# Side-chain swaps in a nanobody against a predicted nucleotidyltransferase

Target, a predicted Eubacteriales nucleotidyltransferase or one domain of it: MVQTNAVKENINKLINDLQKKNIRVSYIVLYGSHAKGRAGKDSDIDIAVISPDFGQNPLNDSKVVYKSIFNLDIEPNFDVKTFSLEEFEKNNHYFVKEIKRTGKKIYPSV

Starting nanobody: DVQLQASGGGSVQAGGSLRLSCVASQNIEDIQYMGWYRQVPGSQRERVALIRGSSTKKAGSVEGRFTISRDNAKNSIYLQMNNLKPEDSAVYYCRAALMGGYWGQGTQVTVSS

This is the structural model for those sequences.
């Protein structure tokens, strides 16, 4: 079972920091073993960050997100993937399909 | 994928020192950050120290005693552990973040009183 309060607090910090950097966040999806319940107490928390401002340079997109995680002192067990909004909506990447199949959209909150 | 090889653990008496090393399979200038974690059986891994470029962060319990550093030419980070205490005994793990998180195998540190 996912520890949603601590994860949600860290996600909100991340979103706020990215927005200060003019990066819009469309979705954040929790996926993998934590989305399906408990995989192990030491497993990384797998999240996907989807933004219309991502896609032109995936390495730089990843750098921006991990820089925010580091600077915000967020528990560094987040394993982050970044996708453009177009990539995520078009399902053109098999890994996106897996994230949609196994994941829980935790942002926006319903 | 990033492969991480940690070494330098061992047994020492309280007050002693050890230096841990972690070698990465990729250029560490491309890695977002690296760090050291430790784990006592039955507990979660706890963050000990992180490094990103020249910036470092350390747990309060090791402040003033441990120093994290990097050597880009050797694709390595180090943890210098001074004034070791029995409560520092744990398996120490190296972690790297790139386009995902990667863990090395642990190296055991045992501090006897």

The site spanned a helical face of the target (including L59, K63, Y66 and F70), strand residues F78 to K81, and loops bearing the acidic D42, D44 and D73. Nanobody positions were numbered sequentially, not by an antibody scheme. All structures and outcomes came from computation, not experiment. Each mutant was compared with the template, the best design up to that point.

## M to W at position 99, G to Y at position 100

These CDR3 swaps were predicted to destabilize the complex and were dropped. In the template, M99 lay against target P58 and L59, while G100 only grazed the target. The mutant had no reliable pose; either new ring may have crowded the loop.

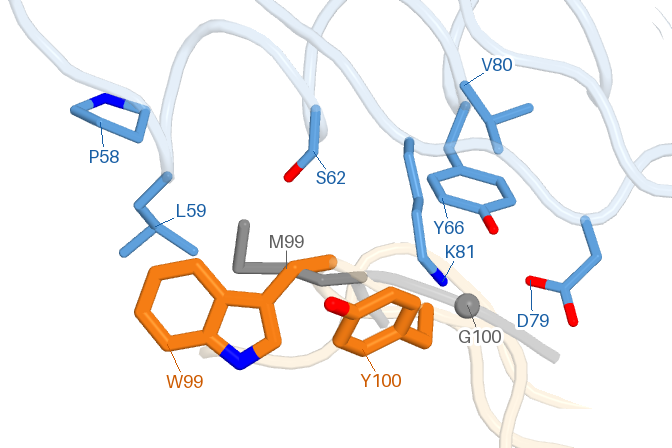
M to W at position 99 and G to Y at position 100 near target P58, L59 and D79, with old side chains gray, new ones orange and target residues blue. Only one of the repeated predictions is pictured each time, with dashes for its possible hydrogen bonds; the discussion ignores those that don't recur across predictions.

## R to G at position 52, S to Q at position 55

The calculation favored this CDR2 pair, which became the template. R52 had rested on target K67 and F70, whereas glycine hardly reached F70; Q55 kept serine's contact with that ring. Removing a positive charge beside K67 may have helped, although neither swap was tested alone.

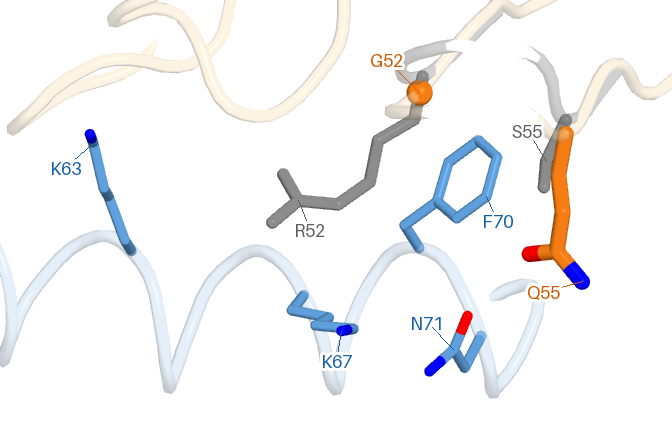
R to G at position 52 and S to Q at position 55 near target K67 and F70.

## K to S at position 57, G to M at position 100

This mutant scored far below the template and was discarded. K57 in CDR2 had formed a salt bridge with target D73 and a hydrogen bond to the backbone of F70, while G100 had bonded through its backbone to target Y66. Serine lacks lysine's reach and charge, but with no dependable pose, methionine remained equally suspect.

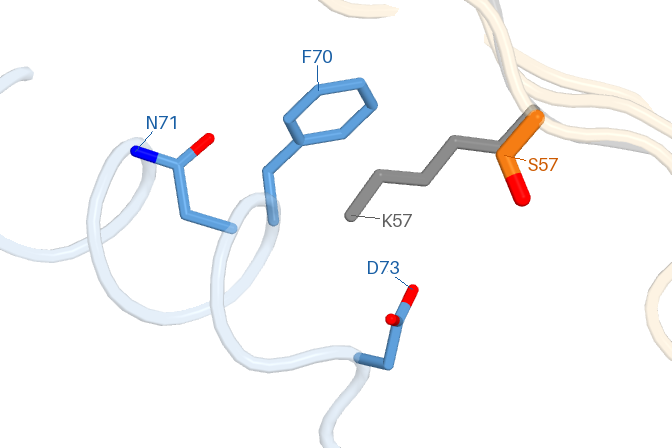
K to S at position 57, laid onto the template's pose, near target F70 and D73.

## Y to R at position 33, K to L at position 57

These swaps were expected to reduce affinity sharply and were not kept. Y33 in CDR1 had packed against target Y66 and F70. The mutant, which could not be placed with confidence, introduced a charge at that aromatic patch and removed the one facing target D73; either could have been costly.

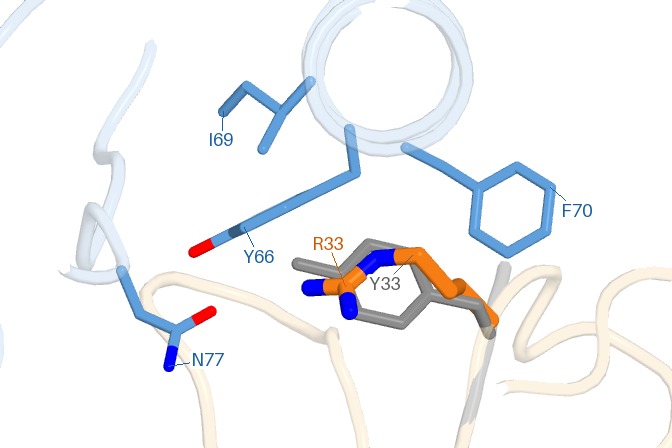
Y to R at position 33, laid onto the template's pose, near target Y66 and F70.

## G to A at position 101

Alanine here was predicted to stabilize the complex and was carried forward. This CDR3 residue retained its backbone hydrogen bonds to target Y66 and D79 and now also packed against D79. The methyl group probably added surface contact, and may have steadied the loop.

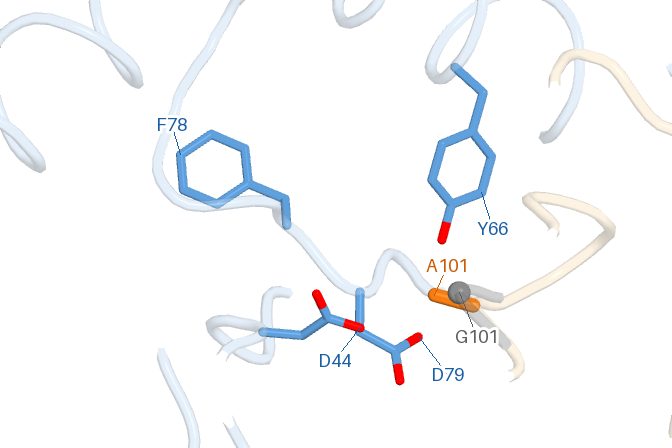
G to A at position 101 near target Y66 and D79.

## Q to A at position 32, G to S at position 52

The pair scored above the template and replaced it. In CDR1, Q32 had touched target Y66 and K67; alanine sat against K63 and Y66. Unlike glycine, S52 packed against target F70 and hydrogen-bonded to K67. A closer fit along the helix seemed plausible, but credit could not be divided.

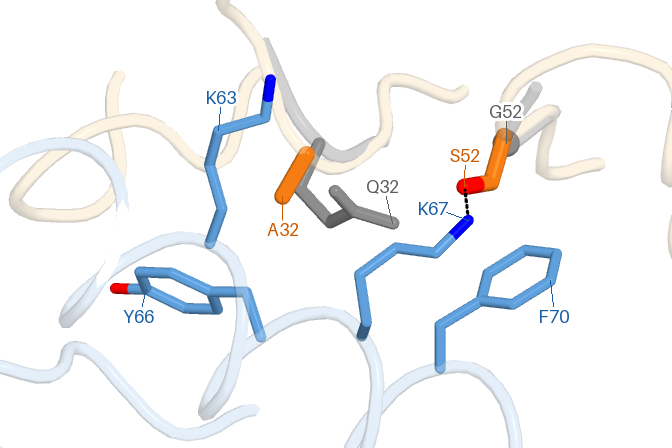
Q to A at position 32 and G to S at position 52 near target K63, Y66, K67 and F70.

## Y to I at position 33

Predicted affinity was essentially unchanged, so tyrosine stayed. Isoleucine covered the same target rings, Y66 and F70, suggesting that hydrophobic bulk sufficed without aromaticity.

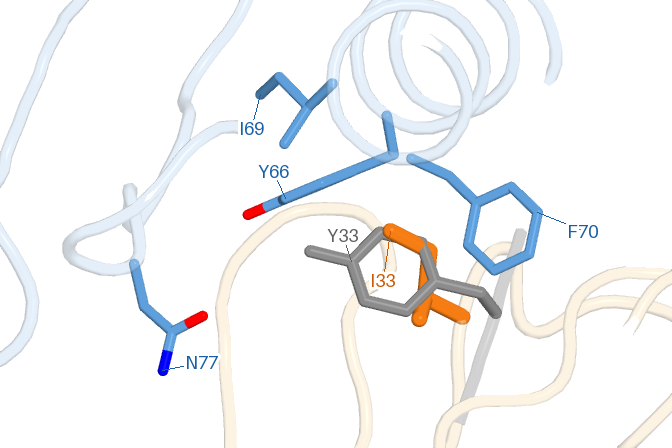
Y to I at position 33 near target Y66 and F70.

## R to F at position 95

This CDR3 mutant scored level with the template and was set aside. Phenylalanine kept arginine's packing against target N77 but lost its salt bridge to D44 and its hydrogen bond to the F78 backbone. Those links appeared dispensable, though a new bond from nanobody Y33 to N77 may have compensated.

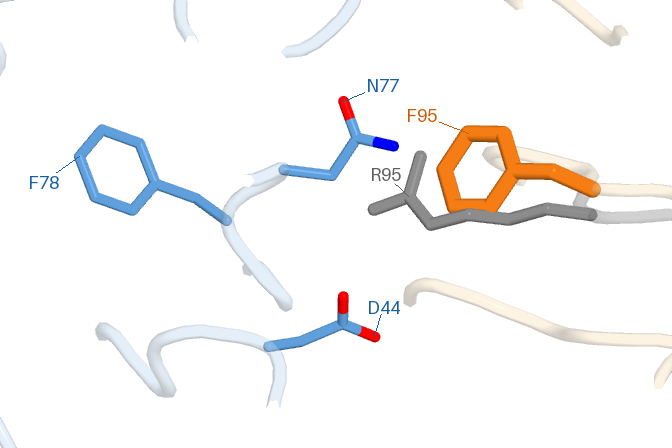
R to F at position 95 near target D44, N77 and F78.

## G to P at position 100

The calculation was indifferent to proline, and glycine was retained. The backbone hydrogen bonds from G100 to target Y66 and V80 disappeared, and proline, which has no amide hydrogen, only brushed D79 and K81. Nanobody L98 gained a backbone bond to Y66, perhaps offsetting the loss.

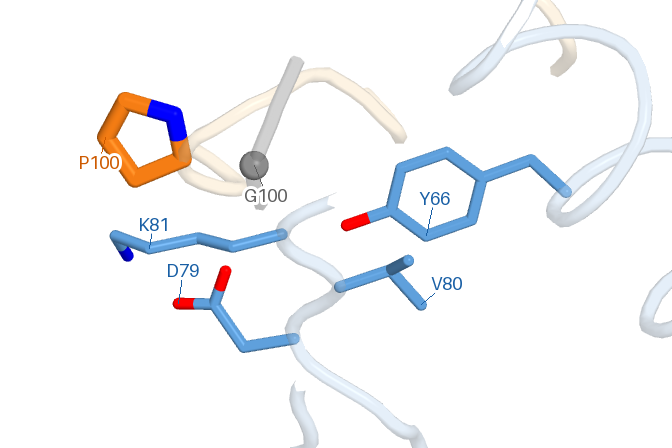
G to P at position 100 near target Y66, D79, V80 and K81.

## D to E at position 30, K to E at position 57

Together these were disfavored by the calculation, leaving the template in place. E30 in CDR1 kept aspartate's contact with target L59 and gained a salt bridge to K63. E57, however, lost lysine's bonds to the backbone of target F70 and N71 and put a negative charge beside D73. That repulsion was the likelier cause.

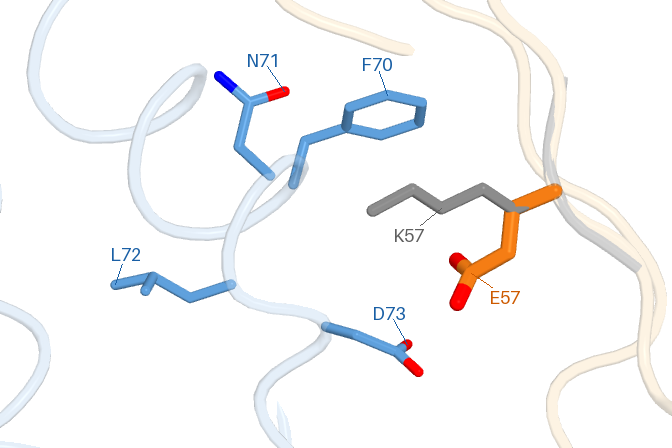
K to E at position 57 near target F70, N71 and D73.

## L to Y at position 98

Tyrosine was expected to enhance affinity and entered the template. Like leucine, it packed against target L59, and its backbone gained a hydrogen bond to S62 as nanobody M99 lost one. The broader ring may have covered L59 better, though the contacts alone did not clearly explain the gain.

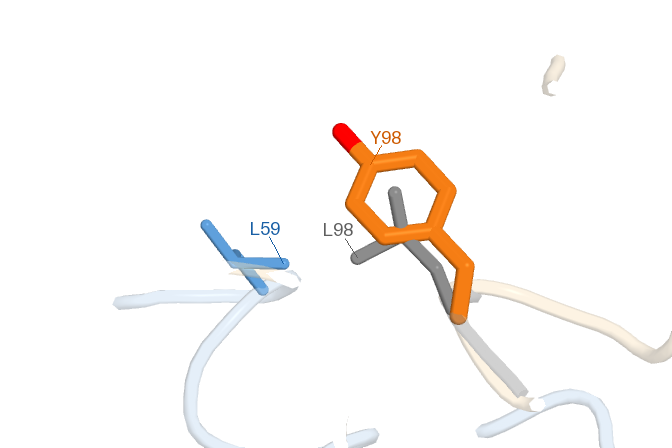
L to Y at position 98 beside target L59.

## A to Y at position 32

This swap was predicted to destabilize the complex, and alanine remained. Tyrosine extended alanine's contacts with target K63 and Y66 to L59 and S62, but nanobody E29, D30 and Y98 lost contacts with that helix. The bulky ring probably displaced its neighbours.

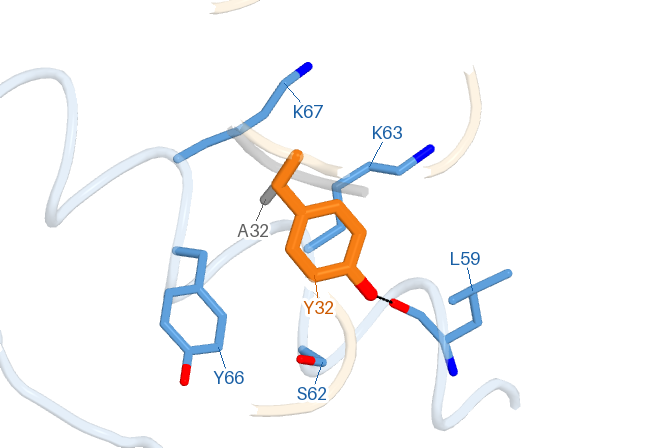
A to Y at position 32 near target L59, S62, K63 and Y66.

## K to Y at position 58

The mutant scored about the same as the template and was not adopted. Neither side chain at this CDR2 position made lasting contact with the target, which probably explained the tolerance.

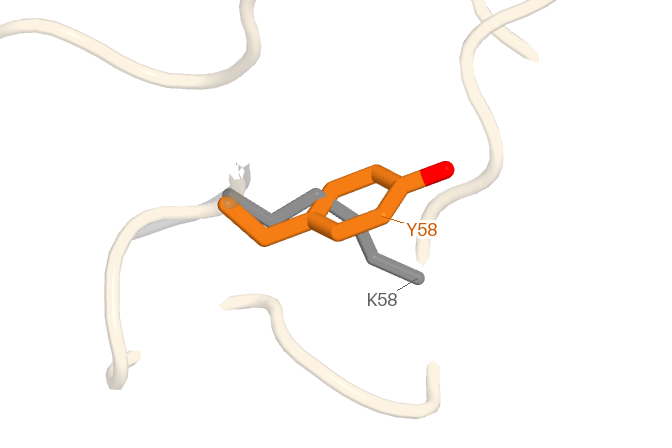
K to Y at position 58, with no target residue close enough to be drawn.

## Q to R at position 55

Arginine left the predicted stability much as it was, so glutamine stayed. Both lay against target F70, and arginine's added hydrogen bond to N71 brought no evident benefit, perhaps because water competed for it.

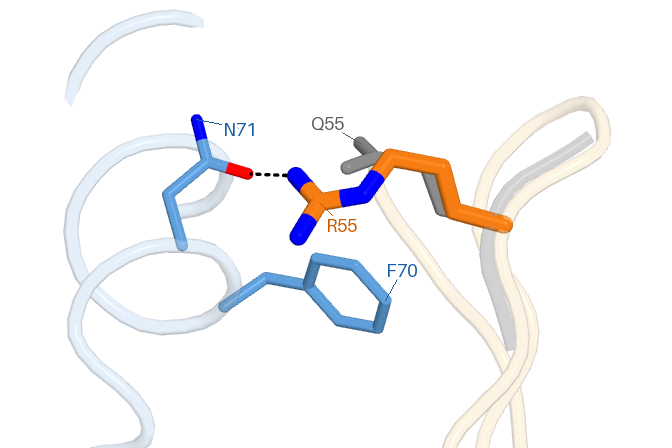
Q to R at position 55 near target F70 and N71.

## S to A at position 52, Q to N at position 55

The calculation neither favored nor disfavored this pair, and the template stood. Both smaller residues still packed against target F70, suggesting that the serine hydroxyl was not essential.

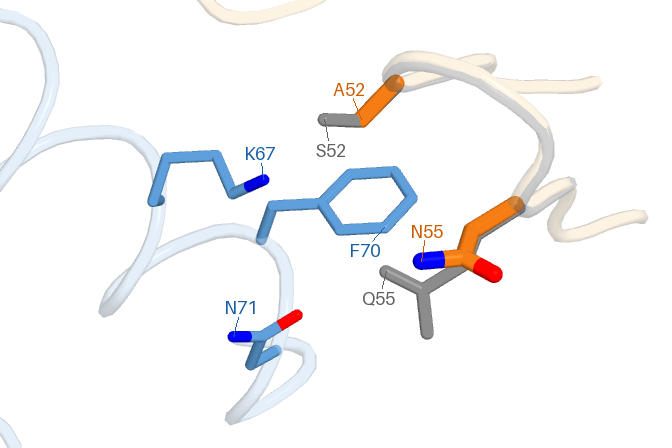
S to A at position 52 and Q to N at position 55 near target K67 and F70.

## R to A at position 95, A to Y at position 101

No appreciable change in affinity was predicted, and neither swap was kept. A95 gave up arginine's contacts with target D44, N77 and F78. Y101 preserved the backbone bonds and spread its packing from target D79 to Y66 and N77, possibly balancing that loss.

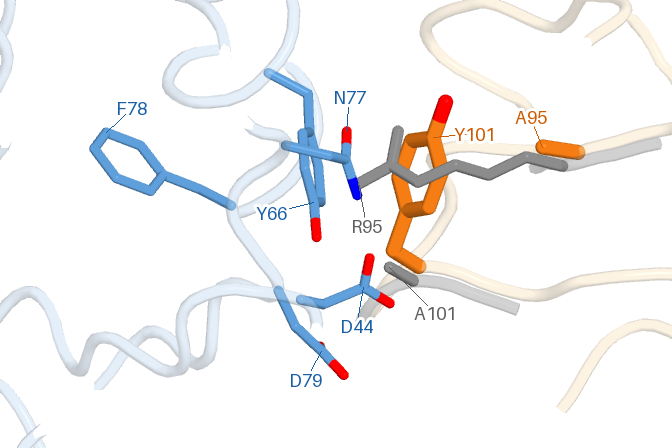
R to A at position 95 and A to Y at position 101 near target D44, Y66, N77 and D79.

## The resulting design and the target's preferences

The best design carried A32, S52, Q55, Y98 and A101. It scored far above the starting nanobody, and its interface was modelled with confidence.

Its sequence: DVQLQASGGGSVQAGGSLRLSCVASQNIEDIAYMGWYRQVPGSQRERVALISGSQTKKAGSVEGRFTISRDNAKNSIYLQMNNLKPEDSAVYYCRAAYMGAYWGQGTQVTVSS

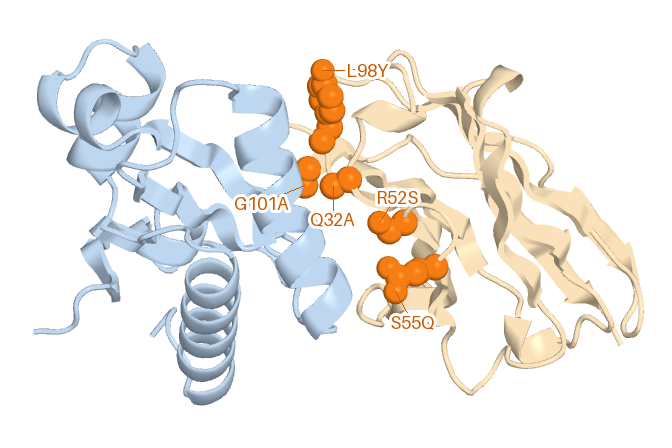
The whole final complex, target pale blue and nanobody pale orange, with side chains that differ from the start as orange spheres.

The predictions favored covering target Y66 and F70 with a hydrophobic residue at nanobody position 33, tyrosine or isoleucine. Around F70 they accepted serine or alanine at 52, while 55 tolerated varied polar residues. In CDR3, they preferred tyrosine to leucine at 98, against target L59, and alanine to glycine at 101, against D79, with M99 retained over P58 and L59.

Lysine at 57, paired with target D73, appeared worth preserving: every mutant lacking it scored lower, although each carried a second swap. The salt bridge from nanobody R95 to target D44 was replaceable. The calculations argued against a bulky ring at 32 and, less conclusively, against negative charge at 57, arginine at 33, tryptophan at 99 and large side chains at 100.